Fitting a nanobody to a rhodanese domain

A protein surface that mixes greasy and charged groups poses a chemical problem for a binder. Hydrophobic side chains reward close cover, while carboxylates and backbone carbonyls need hydrogen-bond partners to replace any water they lose. The surface here belongs to a rhodanese domain-containing protein from Floricoccus, and the binder is a nanobody. All structures and binding effects below come from computation, and none has been measured.

Target sequence: MIEQISTTDLENLINKDKDDSLIIVDVREPYEYEEGHIADSVNIPLNQLPLALESFEEDQNYYIICHLGQRSMHACNYLAANDIKTTNVIGGMEAWTGDIEIGNEY

Starting nanobody: EVQLVESGGGLVQPGGSLRLSCAASGGTSSLNVMGWFRQAPGKEREFVAAIYLSSGSTAYADSVKGRFTISADNSKNTAYLQMNSLKPEDTAVYYCAKSRERFNLDWGQGTLVTVSS

Folding the sequences together gives this model.
């Protein structure tokens, strides 16, 4: 079962993350990410996930986001099949009301 | 900086075979993950195959499973893509990719594969 979180609850978690153990992974295409994304998120376009599996670390908490929540659920399922546990962000960037950054990866 | 040099593309008839090579040079570390993507005219770049060099684990797009085989030679920092039973829909520019830090990939220049009568 894939864990899910709302954008509101995710924003609250980000504001309380003292250990910097929370990582937001945006699986949208680069042009979507460049137009606006959650501050400090990393961009891994969905089709590149097969090359990124070793980049996921056990001591980090990963939250996967896309535009509406569909591509990110697919990503979560793919990662779970490779023994990588992540949380899907319900509603995606469409529902996000927190801080955003513009441009390439931080 | 890592440089990726692809070779082996060309024109082949349907049902034929080609073997692509991607040699990695420069940069700082041994190969850890290498893969192939392709882009057909008018389409987005799509994943084809990947190999994890430490474990030997592989992954394939559904469209190529059973026909394509990815392999690697760590001593030569080279990945190979054996493409069998080629179809016209396999026609594309094939790009080699290698993982680097922070979830980014380095890309080769591409090699054209044309499958046509």
């Amino acid at each position: 079962m894939i864990e899910q979180i709302s954008t509101t609850d995710l924003e609250n978690l980000i504001n309380k993350d003292k250990d910097d153990s929370l990582i937001i992974v945006d699986v949208r295409e680069p042009y979507e990410y460049e137009e606006g994304h959650i501050a400090d998120s990393v961009n891994i376009p969905l089709n590149q996930l097969p090359l990124a599996l070793e980049s996921f670390e056990e001591d980090q908490n990963y939250y996967i986001i896309c535009h509406l929540g569909q591509r990110s659920m697919h990503a979560c399922n793919y990662l779970a099949a490779n023994d990588i546990k992540t949380t899907n962000v319900i509603g995606g960037m469409e529902a996000w009301t927190g801080d955003i950054e513009i441009g390439n990866e931080y | 900086e890592v440089q990726l040099v692809e070779s082996g593309g060309g024109l082949v008839q349907p049902g034929g075979s080609l073997r692509l090579s991607c040699a990695a040079s420069g940069g700082t570390s041994s190969l850890n993950v290498m893969g192939w993507f392709r882009q057909a005219p008018g389409k987005e770049r799509e994943f084809v195959a990947a190999i994890y060099l430490s474990s030997g684990s592989t992954a394939y797009a559904d469209s190529v499973k059973g026909r394509f085989t990815i392999s690697a030679d760590n001593s030569k920092n080279t990945a190979y893509l054996q493409m069998n039973s080629l179809k016209p829909e396999d026609t594309a520019v094939y790009y080699c990719a290698k993982s680097r830090e922070r979830f980014n990939l380095d890309w080769g220049q591409g090699t054209l594969v044309t499958v046509s009568s």

Residues are numbered sequentially along each chain, without an antibody numbering scheme. In the starting model, the binder's V33, F37, F47, A50, Y52 and L105 surround the target's helical L51. Binder S54 hydrogen-bonds to target E54, and binder F103 lies against target V42, I44 and S55. Every swap is made in the binder, and each variant is compared with the baseline, the best design up to that point.

With Y52N, in CDR2, predicted affinity decreases. The tyrosine lies against target P50, L51, L53 and E54 and hydrogen-bonds to the backbone of that stretch. Asparagine offers only a hydrogen bond to E54. Binder N32 and V33 also pick up E54, but in this setting the gains apparently fail to replace the ring's broad coverage.

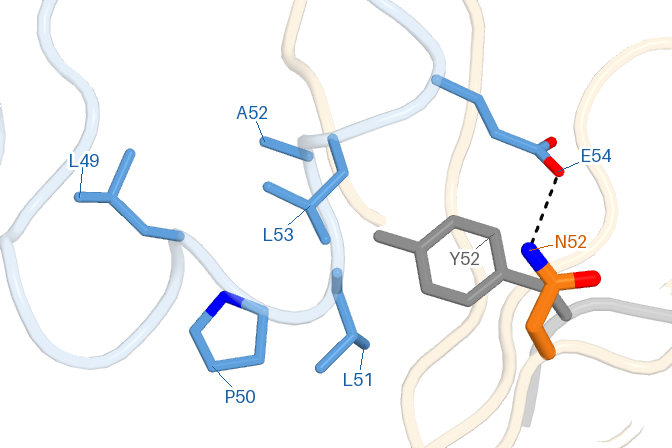
Y52N beside target P50 to E54, with the old side chain gray, the new one orange and target residues blue. In every panel, a dashed line is a polar contact in that particular model; only those that persist from model to model count as bonds in the text.

A50W, also in CDR2, has a strongly negative predicted effect. The alanine sits directly against target L51, and with tryptophan there the model finds no reliable binding arrangement. An indole is probably too large for a space that a methyl group fills.

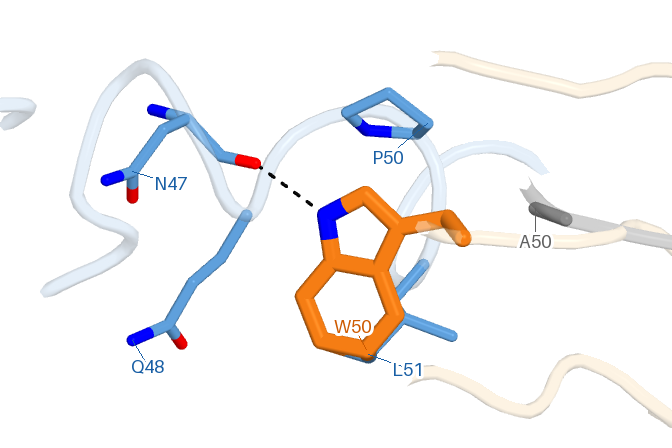
A50W with target N47, Q48, P50 and L51.

For G35S+Y52V+A97I+F103G, predicted affinity decreases sharply. No dependable complex emerges, so only the old contacts can guide us. The swaps remove the aromatic rings at binder 52 and 103 and enlarge G35 and A97, which both graze target L51. Lost packing and new crowding are both plausible causes.

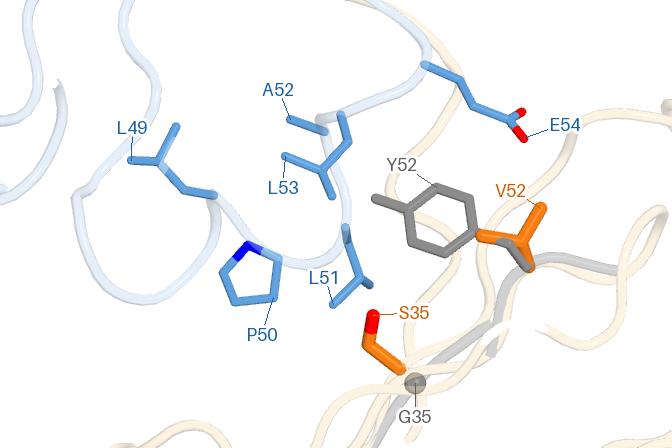
Y52V and G35S near target L49 to E54, with the variant overlaid on the earlier design's pose.

V33E+Y52F+S99D+F103W also brings a large decrease in predicted affinity, and its placement on the target is uncertain. Binder 33 and 99 border target L51, so their new carboxylates would face a leucine, with acidic target E54 nearby. That looks unfavorable, although the missing hydroxyl at 52 and the larger ring at 103 could contribute.

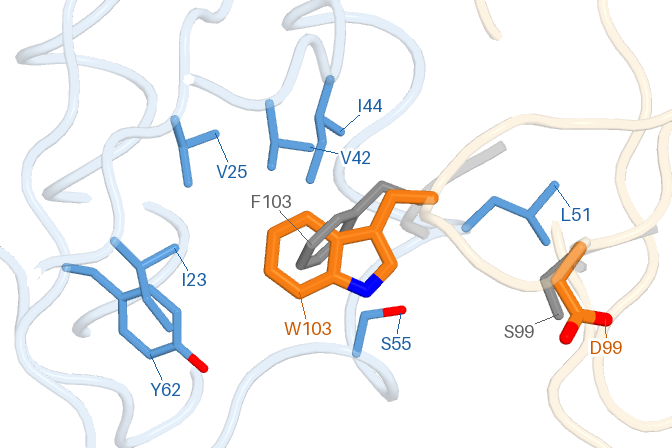
F103W and S99D with target V42, I44, L51, S55 and Y62.

The predicted effect of A59L is positive. This CDR2 alanine only brushes target Y78, whereas leucine reaches target P50 and L53. The longer side chain likely helps by covering hydrophobic surface at the edge of the site. A59L is carried into the baseline.

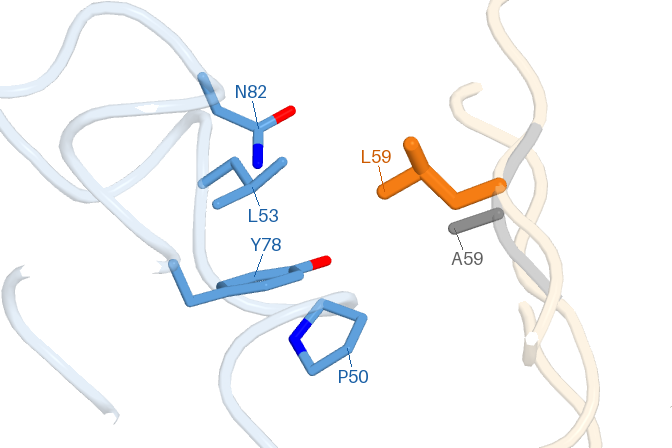
A59L with target P50, L53, Y78 and N82.

With V33T, in CDR1, predicted affinity decreases. Threonine keeps the valine's contact with target L51 and adds a hydrogen bond to target E54. However, binder Y52 loses its packing on L51 and its bond to the target L53 backbone, and binder F37 loses target N47. With these neighbors, the new bond seems to cost more than it brings.

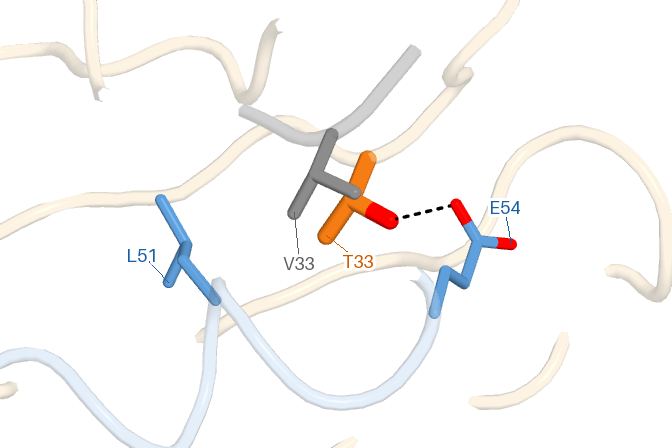
V33T with target L51 and E54.

Y52N, now on the baseline carrying L59, has a strongly negative predicted effect. Again a hydrogen bond to target E54 replaces the tyrosine's backbone bonds and packing, and binder V33 gains contact with E54. The contacts do not explain why the penalty is larger this time.

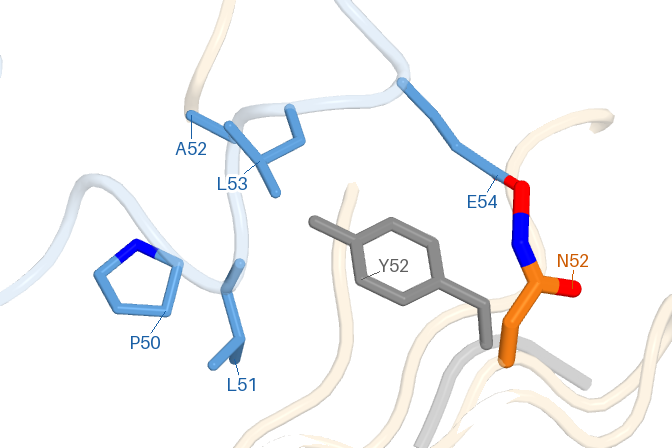
Y52N with target P50, L51, A52, L53 and E54.

Predicted affinity decreases steeply for L31T+Y52F+S54Y+R102P, which yields no trustworthy pose. Binder L31, S54 and R102 have only glancing contacts in this baseline. Phenylalanine at 52 cannot make the tyrosine's hydrogen bonds to the target backbone, and proline could reshape CDR3, but no swap can be singled out.

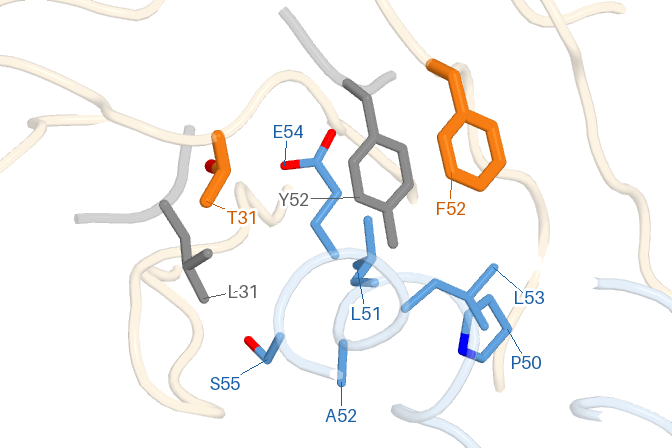
Y52F and L31T with target P50 to S55.

V33I+S55D+L59R+L105V has a large negative predicted effect. Binder I33 still touches target L51, but binder D55 puts a negative charge near target E54. Arginine at 59 gives up target P50 and hydrogen-bonds to target N82, while the shorter valine at 105 loses target Q48. Binder F47, A50 and Y52 all lose contact with L51. Repulsion and looser packing plausibly share the blame.

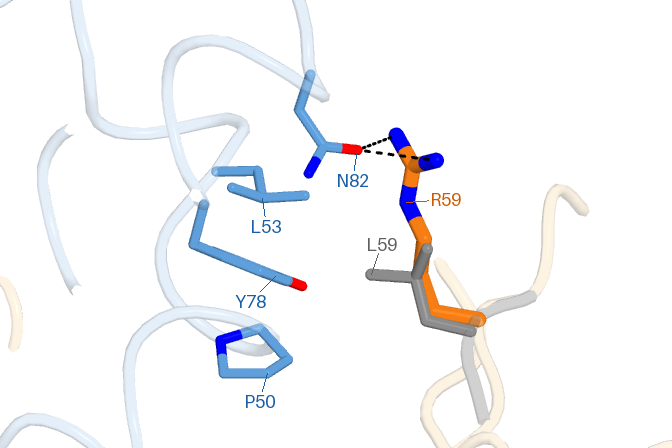
L59R with target P50, L53, Y78 and N82.

R102K, in CDR3, leaves predicted affinity essentially unchanged. The arginine only skims target E105, and lysine makes no lasting contact. Both are positively charged, and there seems to be little interaction to lose here. The baseline keeps R102.

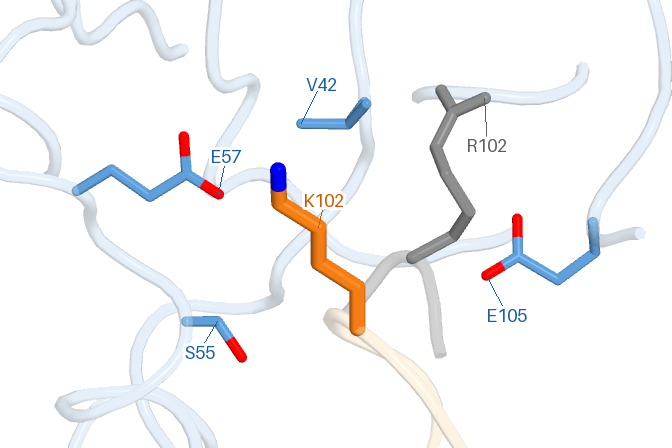
R102K with target V42, S55, E57 and E105.

For G35F, in CDR1, the predicted effect is strongly negative. The glycine lies just within reach of target L51, and the phenylalanine variant has no convincing docked structure. A ring here would probably occupy the room that the target's leucine needs.

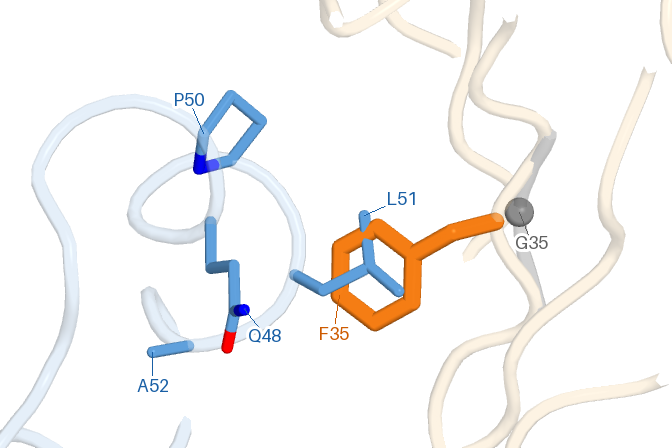
G35F near target Q48, P50, L51 and A52, with the variant overlaid on the earlier design's pose.

With L31K+V33T+L53R+E101D, predicted affinity decreases greatly. Binder K31 only grazes target E54 and S55, and binder 53 and 101 make no steady contact before or after. T33 again hydrogen-bonds to E54, while binder A50 and Y52 lose target L51 and Y52 loses its bond to the target L53 backbone. This resembles V33T alone, without clearly accounting for the larger drop.

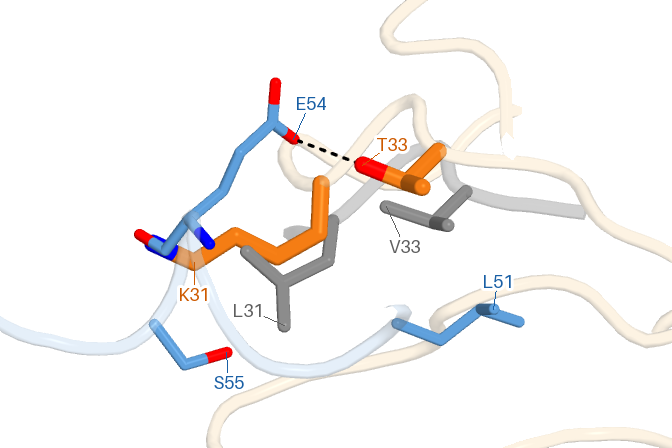
V33T and L31K with target L51, E54 and S55.

V33K produces a large decrease in predicted affinity. Lysine might seem a natural partner for target E54, yet the model cannot settle on a complex. The valine it replaces rests on target L51, and a long, charged side chain is probably a poor substitute in that spot.

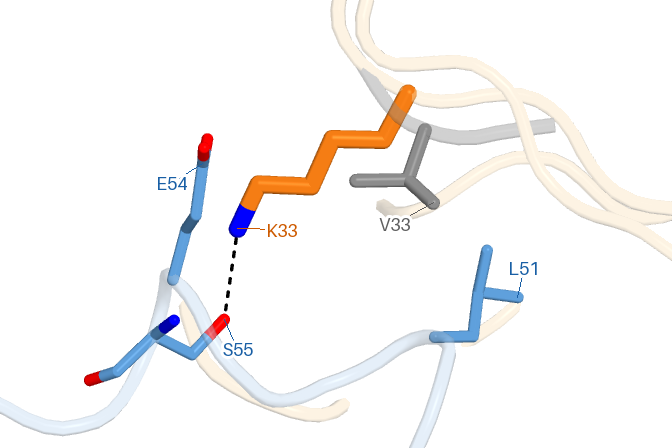
V33K with target L51, E54 and S55.

With N104R, in CDR3, predicted affinity increases. The binder's asparagine has no steady partner. Arginine reaches the target's C-terminal tail, hydrogen-bonding to the backbone of target N104 and to target Y106, against which it also packs. Binder R102 gains backbone-mediated bonds to Y106 as well. Arginine's length and flat, donor-rich tip likely suit this tail, and N104R joins the baseline.

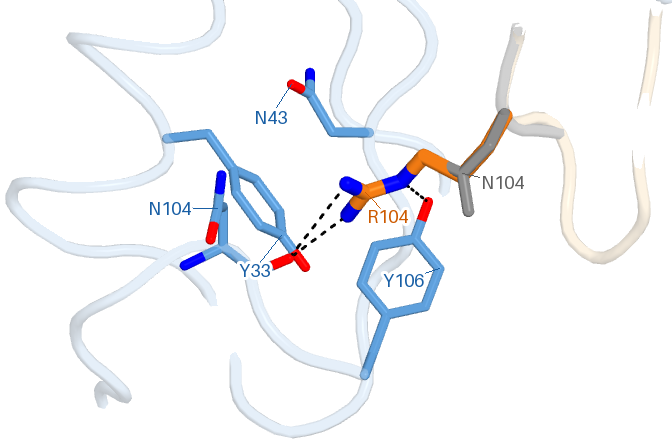
Binder N104R with target Y33, N43, N104 and Y106.

The predicted effect of A50W+Y52W+R102Y+R104I is strongly negative, and no reliable pose is found. The variant removes both arginines that engage target Y106 and puts tryptophans at positions bordering target L51. A50W was already very unfavorable alone, so this result says little about the other swaps.

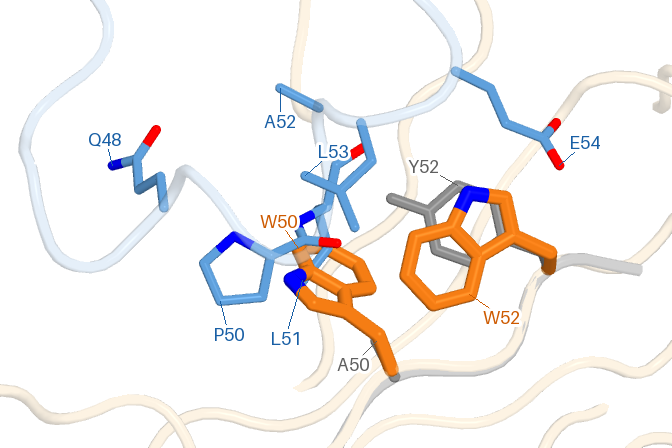
Y52W and A50W near target Q48 and P50 to E54, with the variant overlaid on the earlier design's pose.

Predicted affinity decreases markedly with L31N+A50M+L59F+S99N, whose binding mode is left unresolved. Binder 31 had no steady contact, but the other swaps enlarge side chains next to target L51 or P50. Crowding by methionine at 50 would fit the tryptophan result, though it is not tested separately.

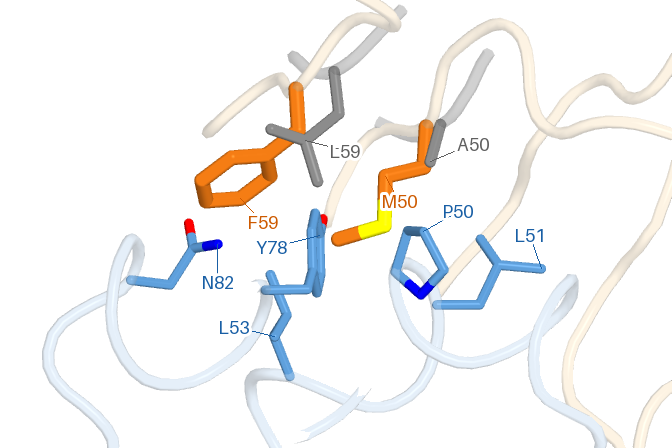
A50M and L59F with target P50, L51, L53, Y78 and N82.

For N32H+V33T+Y52N+L59I, predicted affinity increases. Binder H32 makes a backbone hydrogen bond to target E54, where N32 had no steady contact. T33 bonds to E54 through both backbone and side chain while still touching target L51. N52 only brushes E54, and I59 keeps the contact with target P50. Binder L31 and S99 also engage E54, and F103 gains target Y62.

V33T and Y52N each lowered predicted affinity alone, so context matters. One possible reading is that removing the tyrosine lets CDR1 close around E54, with threonine completing the network. The new residues at 32 and 59, or the presence of R104, may matter too. All four swaps enter the baseline together.

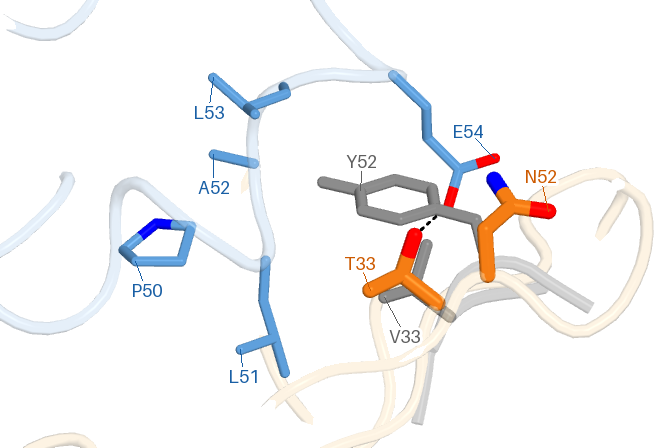
Y52N and V33T with target P50, L51, A52, L53 and E54.

N52H+S99G+F103L+L105F has a strongly negative predicted effect and gives no credible complex. Glycine removes the serine's hydrogen bond to target E54. Leucine shrinks the side chain that spans target V42, I44, S55, F56 and Y62, while phenylalanine adds bulk against target Q48 and L51. Any of these, or the histidine near E54, could be responsible.

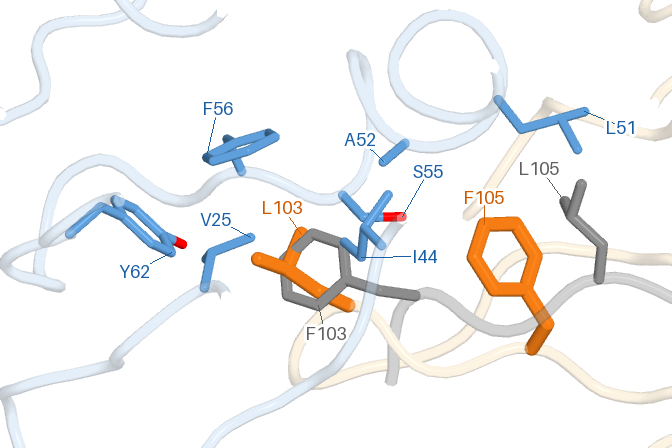
F103L and L105F with target I44, L51, S55, F56 and Y62.

With G35E, predicted affinity decreases sharply, and the model again cannot place the binder with confidence. Glutamate brings both bulk and charge to where glycine just meets target L51. Since serine, in a combination, and phenylalanine also fared badly here, lack of room is a reasonable inference.

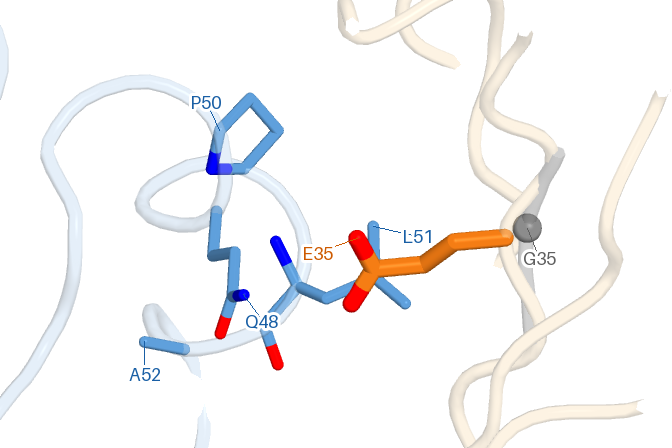
G35E near target Q48, P50, L51 and A52, with the variant overlaid on the earlier design's pose.

The best design overall carries N32H+V33T+Y52N+A59I+N104R relative to the start. Its predicted affinity is much higher, and its interface is modelled with confidence.

Final nanobody: EVQLVESGGGLVQPGGSLRLSCAASGGTSSLHTMGWFRQAPGKEREFVAAINLSSGSTIYADSVKGRFTISADNSKNTAYLQMNSLKPEDTAVYYCAKSRERFRLDWGQGTLVTVSS

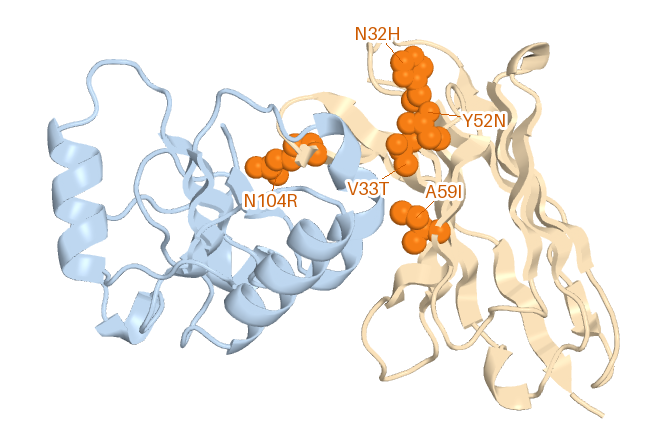
The final complex, with the target pale blue, the binder pale orange and side chains that differ from the start as orange spheres.

The predictions favor a snug, uncharged enclosure for target L51, made by binder T33, F37, F47, A50 and L105, with position 50 kept small and glycine at 35. They favor a medium aliphatic side chain at binder 59, against target P50. Every design carried forward keeps F103 over target V42 and I44, though that position is never changed alone. At binder 104, arginine is favored for reaching target Y106, alongside R102.

Target E54 is best served in these models by neutral hydrogen-bond donors: the CDR1 backbone, T33 and S99. That arrangement comes with H32 and N52 and is best treated as a package, since Y52N or V33T alone is unfavorable. The predictions argue against bulk at binder 35 and 50, charge beside target L51 and, less certainly, acidic side chains near target E54. Binder E44 remains close to target E29, a possible repulsion that no variant tests.